User: How can a nanobody grip a surface that mixes acidic and polar side chains with exposed hydrophobic ones? The target is a HicB family antitoxin from Gammaproteobacteria.

Target: MYDYAIRFEQDDSTPGVAVFCRDLPELNSYGDDKAHAIGEAVDAIESTLSLYVDQRREIPAASQAQPGERVIHLPAVTVAKIALWNEMVRRDMRKADLCRLLGIAQTQGDRLVDFLHNTKMEAMENALSALGLRLSVNIEAA

Starting nanobody: EVQLVESGGGLVQAGGSLRLSCVASGITIENAQMAWYRQPPGNERDWVATIVKVFKSYADSVKGRFTVSRDNAKNTLYLQMNSLEPEDTATYYCWDFKTRIWGQGTLVTVSS

Computed backbone of the complex, before any changes:
């Protein structure tokens, strides 16, 4: 769904590892090695998704990983924000419309789709419920 | 304060070339993840190119015609645009991923 696959590139002219994502072609990130680059990937993805919100674009679903790619597992809150944002885009709903629906201030509504804000899951559940969506959680072996 | 200032836009004939500059202040561009975007008249901003270190990526529509680069001594990002087409007409912006700061933009008009 939103488990984006990343690929790694290296070049002899520079130490470290670059990260790219087929589903998010704007994304790149850089780490000292693959482990560091993977650790940075969630922040890189969330920064890239923030551009989609700024540009009022629907956030694409993740493609199936290809050989040599690494799947990045996003935090549950991040996935909830993607679902909320994409539903707003599908309904042609602005942040102001969401705020009116929820009876909340503009700053509170902004935070619900701000991938760089630390939002509580309860707030995400309430927002999704107001749009007729129910959040379901699965726990799987890692 | 972080600022990005684009320049080098103008009117150019189809098939021509133009080089855009983005001068950064308040950040060091050497290891920065930066991008060029463009906004055609009446449309949304479209991604053009991204650079980090020596690694570059391009939108399909500009691949082979545009080159992103930087000059660390001048703290400046460049976009070399060759074989320009009327569809390349847009305001071009540079973007810094970490600070999420846009420049003011520079207009490129490609006449047929």
């Amino acid at each position: 769904m939103y488990d984006y696959a990343i690929r790694f590139e290296q070049d002899d002219s520079t130490p470290g590892v670059a990260v790219f994502c087929r589903d998010l072609p704007e994304l790149n990130s850089y780490g000292d090695d693959k482990a560091h680059a993977i650790g940075e990937a969630v922040d890189a993805i969330e920064s890239t998704l923030s551009l989609y919100v700024d540009q009022r674009r629907e956030i694409p679903a993740a493609s199936q990983a290809q050989p040599g790619e690494r799947v990045i597992h996003l935090p549950a809150v991040t996935v909830a924000k993607i679902a909320l944002w994409n539903e707003m885009v599908r309904r042609d709903m602005r942040k102001a419309d969401l705020c009116r629906l929820l009876g909340i201030a503009q700053t509170q509504g902004d935070r619900l789709v701000d991938f760089l804000h630390n939002t509580k899951m309860e707030a995400m559940e309430n927002a999704l419920s107001a749009l007729g969506l129910r959040l379901s959680v699965n726990i799987e072996a890692a | 304060e972080v600022q990005l200032v684009e320049s080098g836009g103008g009117l150019v004939q189809a098939g021509g070339s133009l080089r855009l500059s983005c001068v950064a202040s308040g950040i060091t561009i050497e290891n920065a993840q930066m991008a060029w975007y463009r906004q055609p008249p009446g449309n949304e901003r479209d991604w053009v190119a991204t650079i980090v270190k020596v690694f570059k990526s391009y939108a399909d529509s500009v691949k082979g015609r545009f080159t992103v680069s930087r000059d660390n001594a001048k703290n400046t990002l460049y976009l070399q645009m060759n074989s320009l087409e009327p569809e390349d007409t847009a305001t071009y912006y540079c973007w810094d991923f970490k600070t999420r700061i846009w420049g003011q933009g520079t207009l490129v008009t490609v006449s047929s």

Reply: It has to cover the hydrophobic patches without stranding polar groups. In the starting model, the nanobody's CDR2 loop lies against the target's strands and loops, while CDR3 and part of the framework meet a helix.

All structures and outcomes here are computed, not measured. Numbering is sequential along each chain, and each trial is compared with the template, the best design so far.

User: Is Phe55 to Asn, in CDR2, harmful or helpful?

Reply: Very harmful, the prediction says. The binder's Phe55 rests against the target's Glu9, Gln10, Asp11, Thr14, Ala18, Phe20 and Tyr30. With Asn, no reliable complex emerges, probably because a small amide cannot cover that patch.

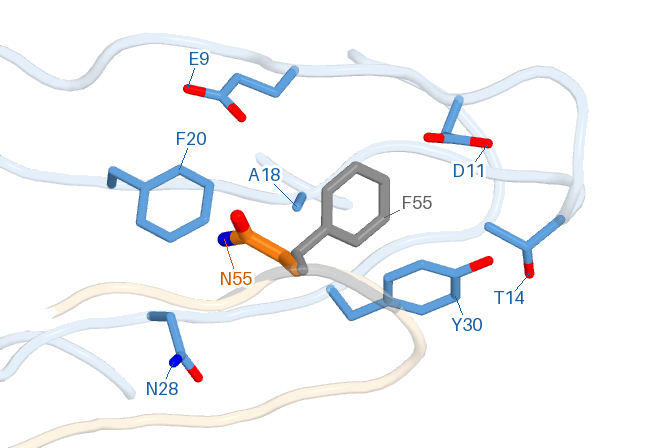
Phe55 to Asn laid onto the template's pose, old side chain gray and new orange, with target residues including Ala18, Phe20 and Tyr30 in blue. Throughout, dashed lines are the polar contacts of just the one model drawn; the discussion ignores those that don't recur across predictions.

User: Is Val54 to His, next door, a favourable mutation?

Reply: No, predicted binding is weaker. Val54 touches the target's Asp11, whereas His touches Thr14. The binder's Gln33 gains a hydrogen bond to the target's Asn28 backbone, but apparently this does not compensate.

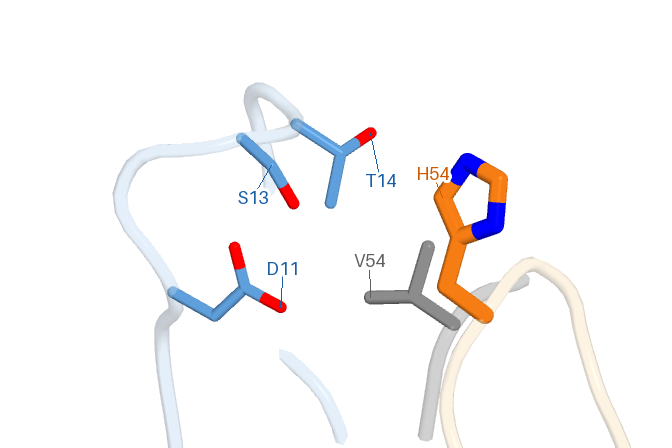
Val54 to His beside the target's Asp11, Ser13 and Thr14.

User: Should I prioritize Phe55 to Asp?

Reply: No, predicted binding falls steeply, with no trustworthy pose. Asp removes the ring and would put negative charge near the target's Glu9 and Asp11.

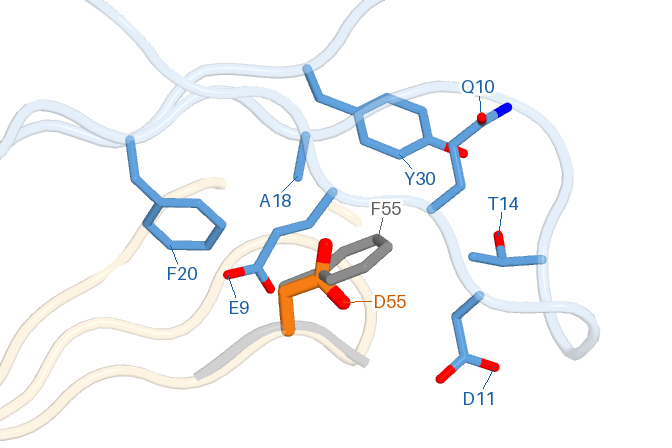
Phe55 to Asp laid onto the template's pose, near the target's Glu9, Asp11 and Phe20.

User: Does Ser57 to Met, also in CDR2, hurt or help?

Reply: It is predicted to hurt badly. Ser57 only grazes the target's Phe20 and Pro25, and with Met the pose becomes uncertain. Room may be limited there.

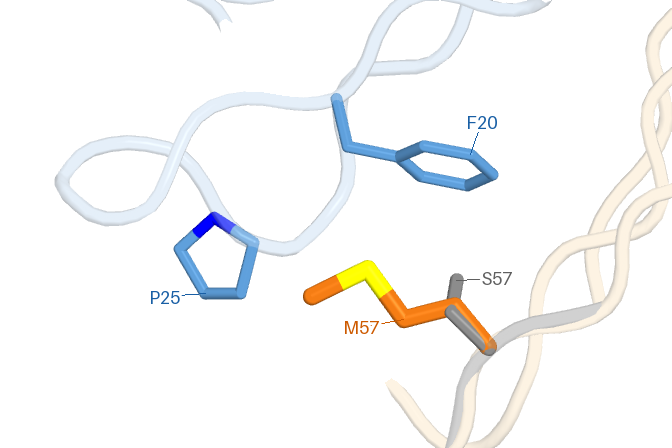
Ser57 to Met laid onto the template's pose, beside the target's Phe20 and Pro25.

User: Would Thr50 to Ser, in CDR2, be favourable?

Reply: Yes, predicted binding improves, and this becomes the template. Like Thr, Ser hydrogen-bonds to the target's Glu26 backbone and touches Asn28. The binder's Phe55 backbone gains a hydrogen bond to Asn28, and its Arg100 packs against the target's Ser47. Shedding a methyl group may let the loop settle.

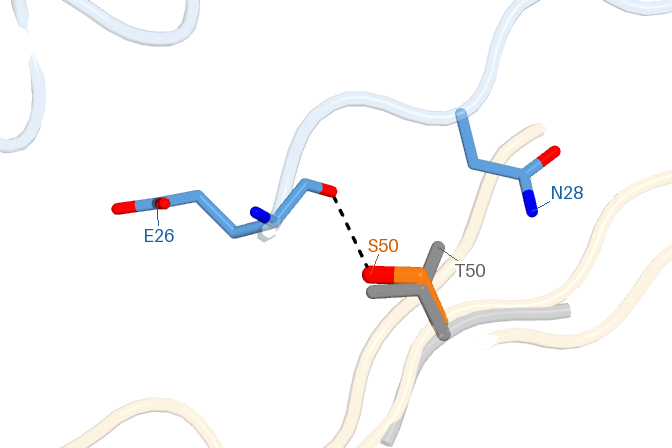
Thr50 to Ser beside the target's Glu26 and Asn28.

User: Does Phe55 to Gly deserve priority?

Reply: No, expected binding drops sharply and no dependable pose remains. Gly has no side chain to replace the ring's packing, and may also loosen the loop.

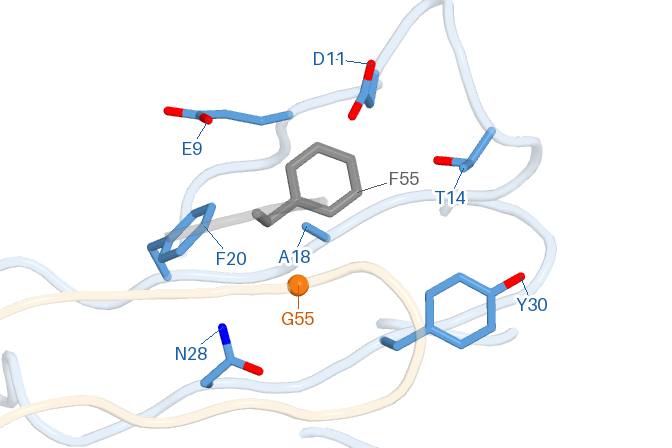
Phe55 to Gly near the target's Ala18, Phe20 and Tyr30.

User: Is Phe55 to Met harmful or helpful?

Reply: Very harmful in the model, which finds no convincing complex. Met is hydrophobic but flexible, so the patch around the target's Phe20 and Tyr30 seems to need a broad, flat surface.

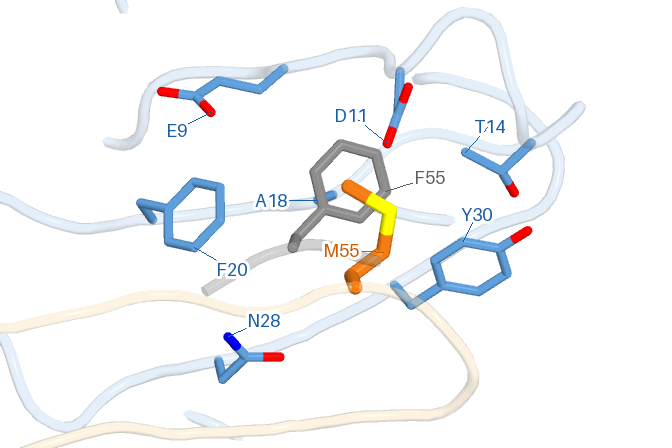
Phe55 to Met near the target's Thr14, Phe20 and Tyr30.

User: Could you say whether Val52 to Leu, in CDR2, is favourable?

Reply: It is predicted to be strongly unfavourable. Val52 touches the target's Asn28, Ser29 and Tyr30, and Leu loses Tyr30. The binder's Gln33 and Phe97 gain contacts, but its Ser50, Phe55 and Arg100 lose hydrogen bonds. The extra bulk probably shifts the interface.

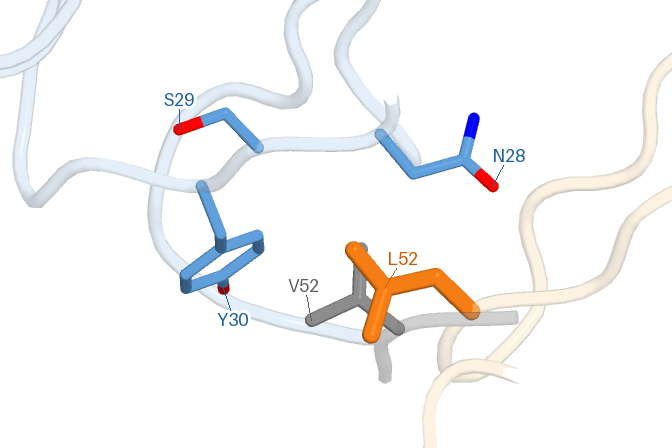
Val52 to Leu beside the target's Asn28, Ser29 and Tyr30.

User: Should I prioritize Arg100 to Asn, in CDR3?

Reply: No, computed binding falls a long way. Arg100 hydrogen-bonds to the target's Ser47 and packs against it and Leu116. Asn yields no credible pose, perhaps because it is too small to bridge them.

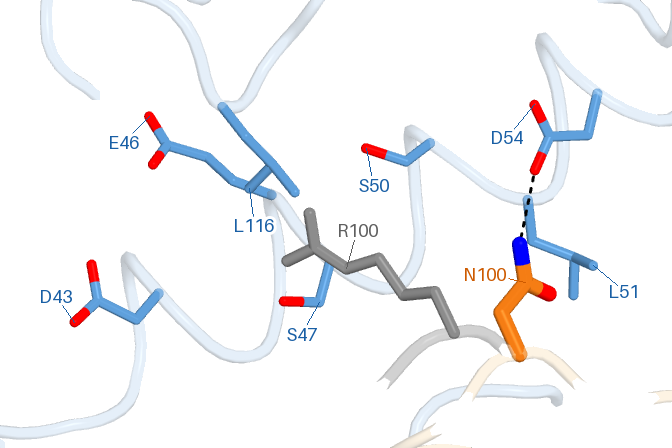
Arg100 to Asn near the target's Asp43, Ser47 and Leu116.

User: Does Phe55 to Trp hurt or help?

Reply: It is predicted to help, and joins Ser50 in the template. Trp keeps the backbone hydrogen bond and Phe's packing partners except Glu9. The binder's Lys53 gains a hydrogen bond to the target's Thr14, which Val54 now touches too. The larger ring plausibly fills the patch better.

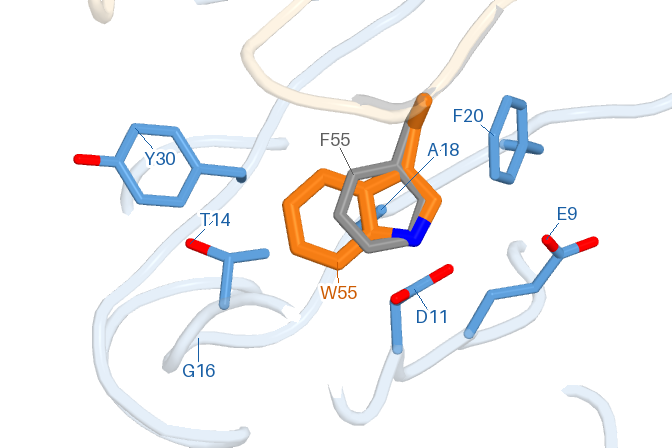
Phe55 to Trp among the target's Asp11, Thr14, Ala18, Phe20 and Tyr30.

User: Is Ser57 to Glu favourable?

Reply: No, modelled binding weakens. Where Ser made only glancing contact, Glu forms a salt bridge with the target's Arg7 and packs against Phe20. However, the binder's Phe97 backbone loses a hydrogen bond to the target's Ser47, so accommodating Glu may disturb the fit elsewhere.

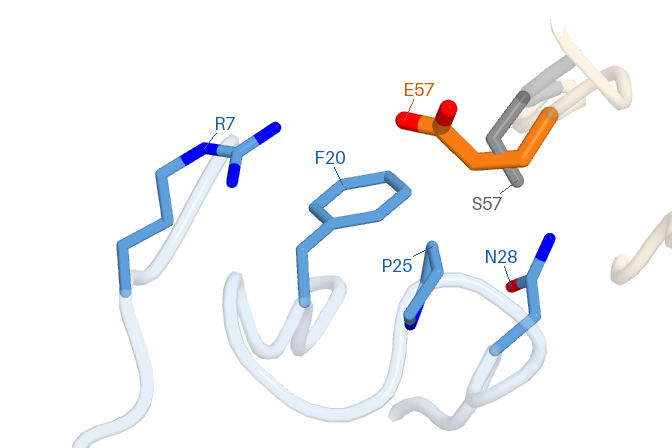
Ser57 to Glu beside the target's Arg7, Phe20 and Pro25.

User: Should Val52 to Ile be a priority?

Reply: No, predicted binding falls. Ile keeps the target's Asn28 and Tyr30 but loses Ser29. The binder's Lys53 gains a hydrogen bond to Tyr30, while its Trp55 and Phe97 lose backbone hydrogen bonds. Even with Val's branching preserved, an extra carbon seems too much.

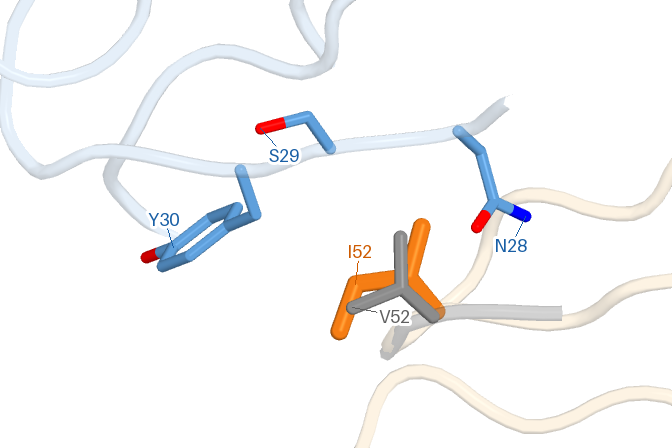
Val52 to Ile beside the target's Asn28, Ser29 and Tyr30.

User: Is Val52 to Asp harmful or helpful?

Reply: Very harmful, by the prediction, with no reliable pose. Burying a carboxylate where Val meets the target's Asn28, Ser29 and Tyr30 would probably strip its water with little in return.

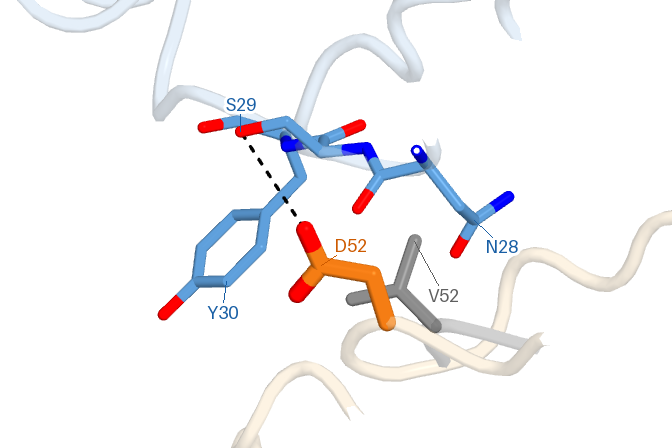
Val52 to Asp near the target's Asn28, Ser29 and Tyr30.

User: Would Asn31 to Tyr, in CDR1, be favourable?

Reply: It is predicted to be about neutral, so the template stays. Asn31 touches the target's Tyr30, while the new ring finds no lasting partner. That contact appears dispensable.

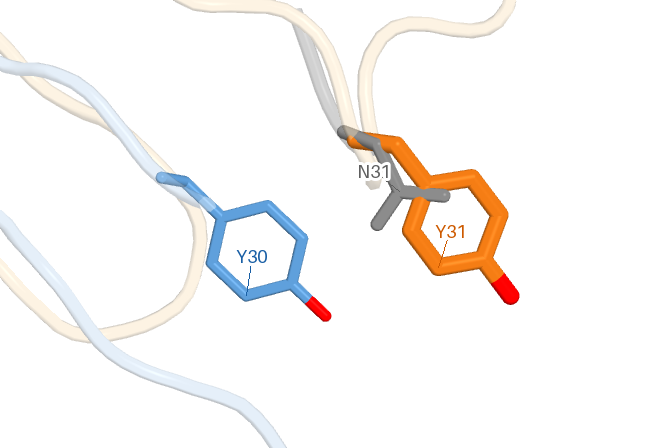
Asn31 to Tyr near the target's Tyr30.

User: Should I prioritize Ile51 to Asn, in CDR2?

Reply: Yes, predicted binding rises, and Asn51 enters the template. Both side chains only brush the target's Asn28, and the binder's Trp55 loses its backbone hydrogen bond to that residue. The contacts do not explain the gain.

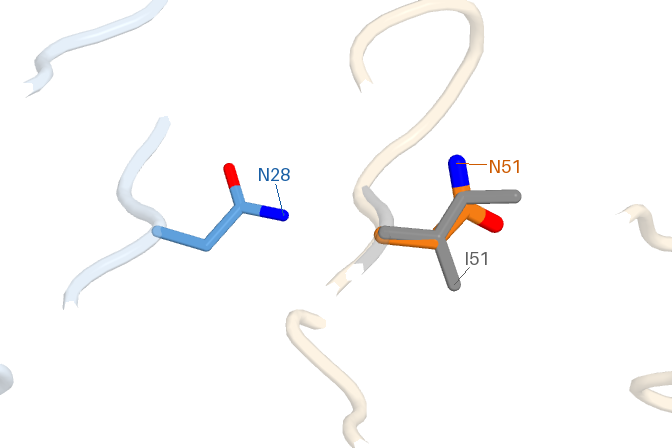
Ile51 to Asn near the target's Asn28.

User: Does Ser57 to Asp hurt or help?

Reply: It is predicted to hurt greatly. Like Glu, Asp pairs with the target's Arg7 and packs against Phe20, which Ser only skims. Other contacts appear, but the binder's Asn31 leaves the target's Tyr30, and its Arg45 and Ser50 lose hydrogen bonds to Gln55 and Glu26 respectively. Larger side chains here seem to disrupt more than they add.

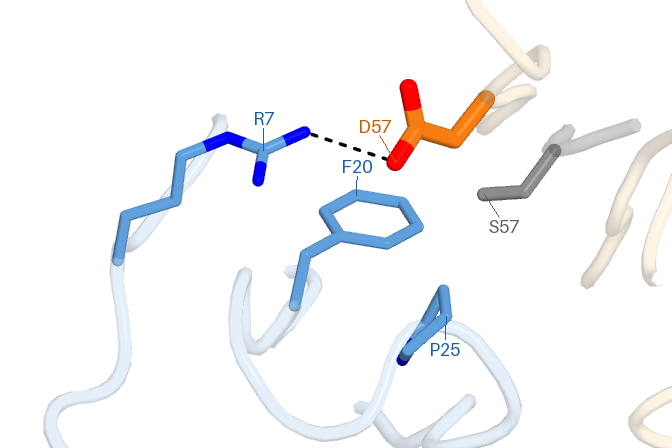
Ser57 to Asp beside the target's Arg7, Phe20 and Pro25.

User: Is Arg100 to His favourable?

Reply: It is roughly neutral for predicted binding, and Arg stays. His lacks the salt bridge that Arg now makes with the target's Asp43, but still hydrogen-bonds to Ser47 and touches Leu116. The binder's Trp95 gains contact with Ser47, while its Asn31 loses Tyr30. Reaching Ser47 and Leu116 seems to matter more than charge.

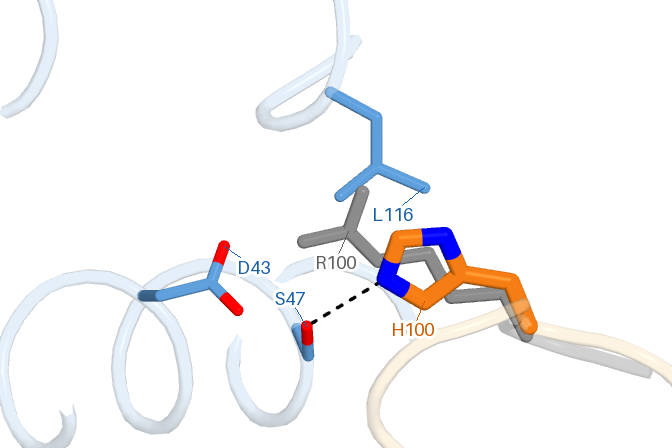
Arg100 to His beside the target's Asp43, Ser47 and Leu116.

User: Which design is best overall?

Reply: The one combining Thr50 to Ser, Ile51 to Asn and Phe55 to Trp. It is predicted to bind far better than the start, with a confidently modelled interface.

Final nanobody: EVQLVESGGGLVQAGGSLRLSCVASGITIENAQMAWYRQPPGNERDWVASNVKVWKSYADSVKGRFTVSRDNAKNTLYLQMNSLEPEDTATYYCWDFKTRIWGQGTLVTVSS

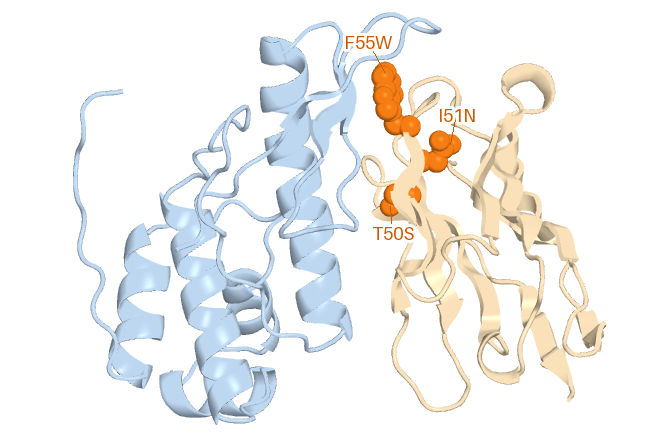
The whole final complex, target pale blue and binder pale orange, with side chains that differ from the start as orange spheres.

User: So what does this target want from a binder?

Reply: The predictions favor a large aromatic at binder position 55, Trp over Phe, covering the patch around the target's Thr14, Ala18, Phe20 and Tyr30. Nearby they favor compact side chains: Val at 52 and 54, Ser at 57, and Ser at 50 bonding to the target's Glu26 backbone. Asn beats Ile at 51, for unclear reasons.

At binder position 100, Arg or His can reach the target's Ser47 and Leu116. The binder's Tyr37, Trp95 and Trp102 surround the target's Leu51, and its Trp47 covers Pro25 and Glu26, though no trial tests these.

The predictions argue against non-aromatic residues at 55, extra bulk or negative charge at 52, His at 54 and Asn at 100. They also disfavor enlarging 57, even to gain a salt bridge.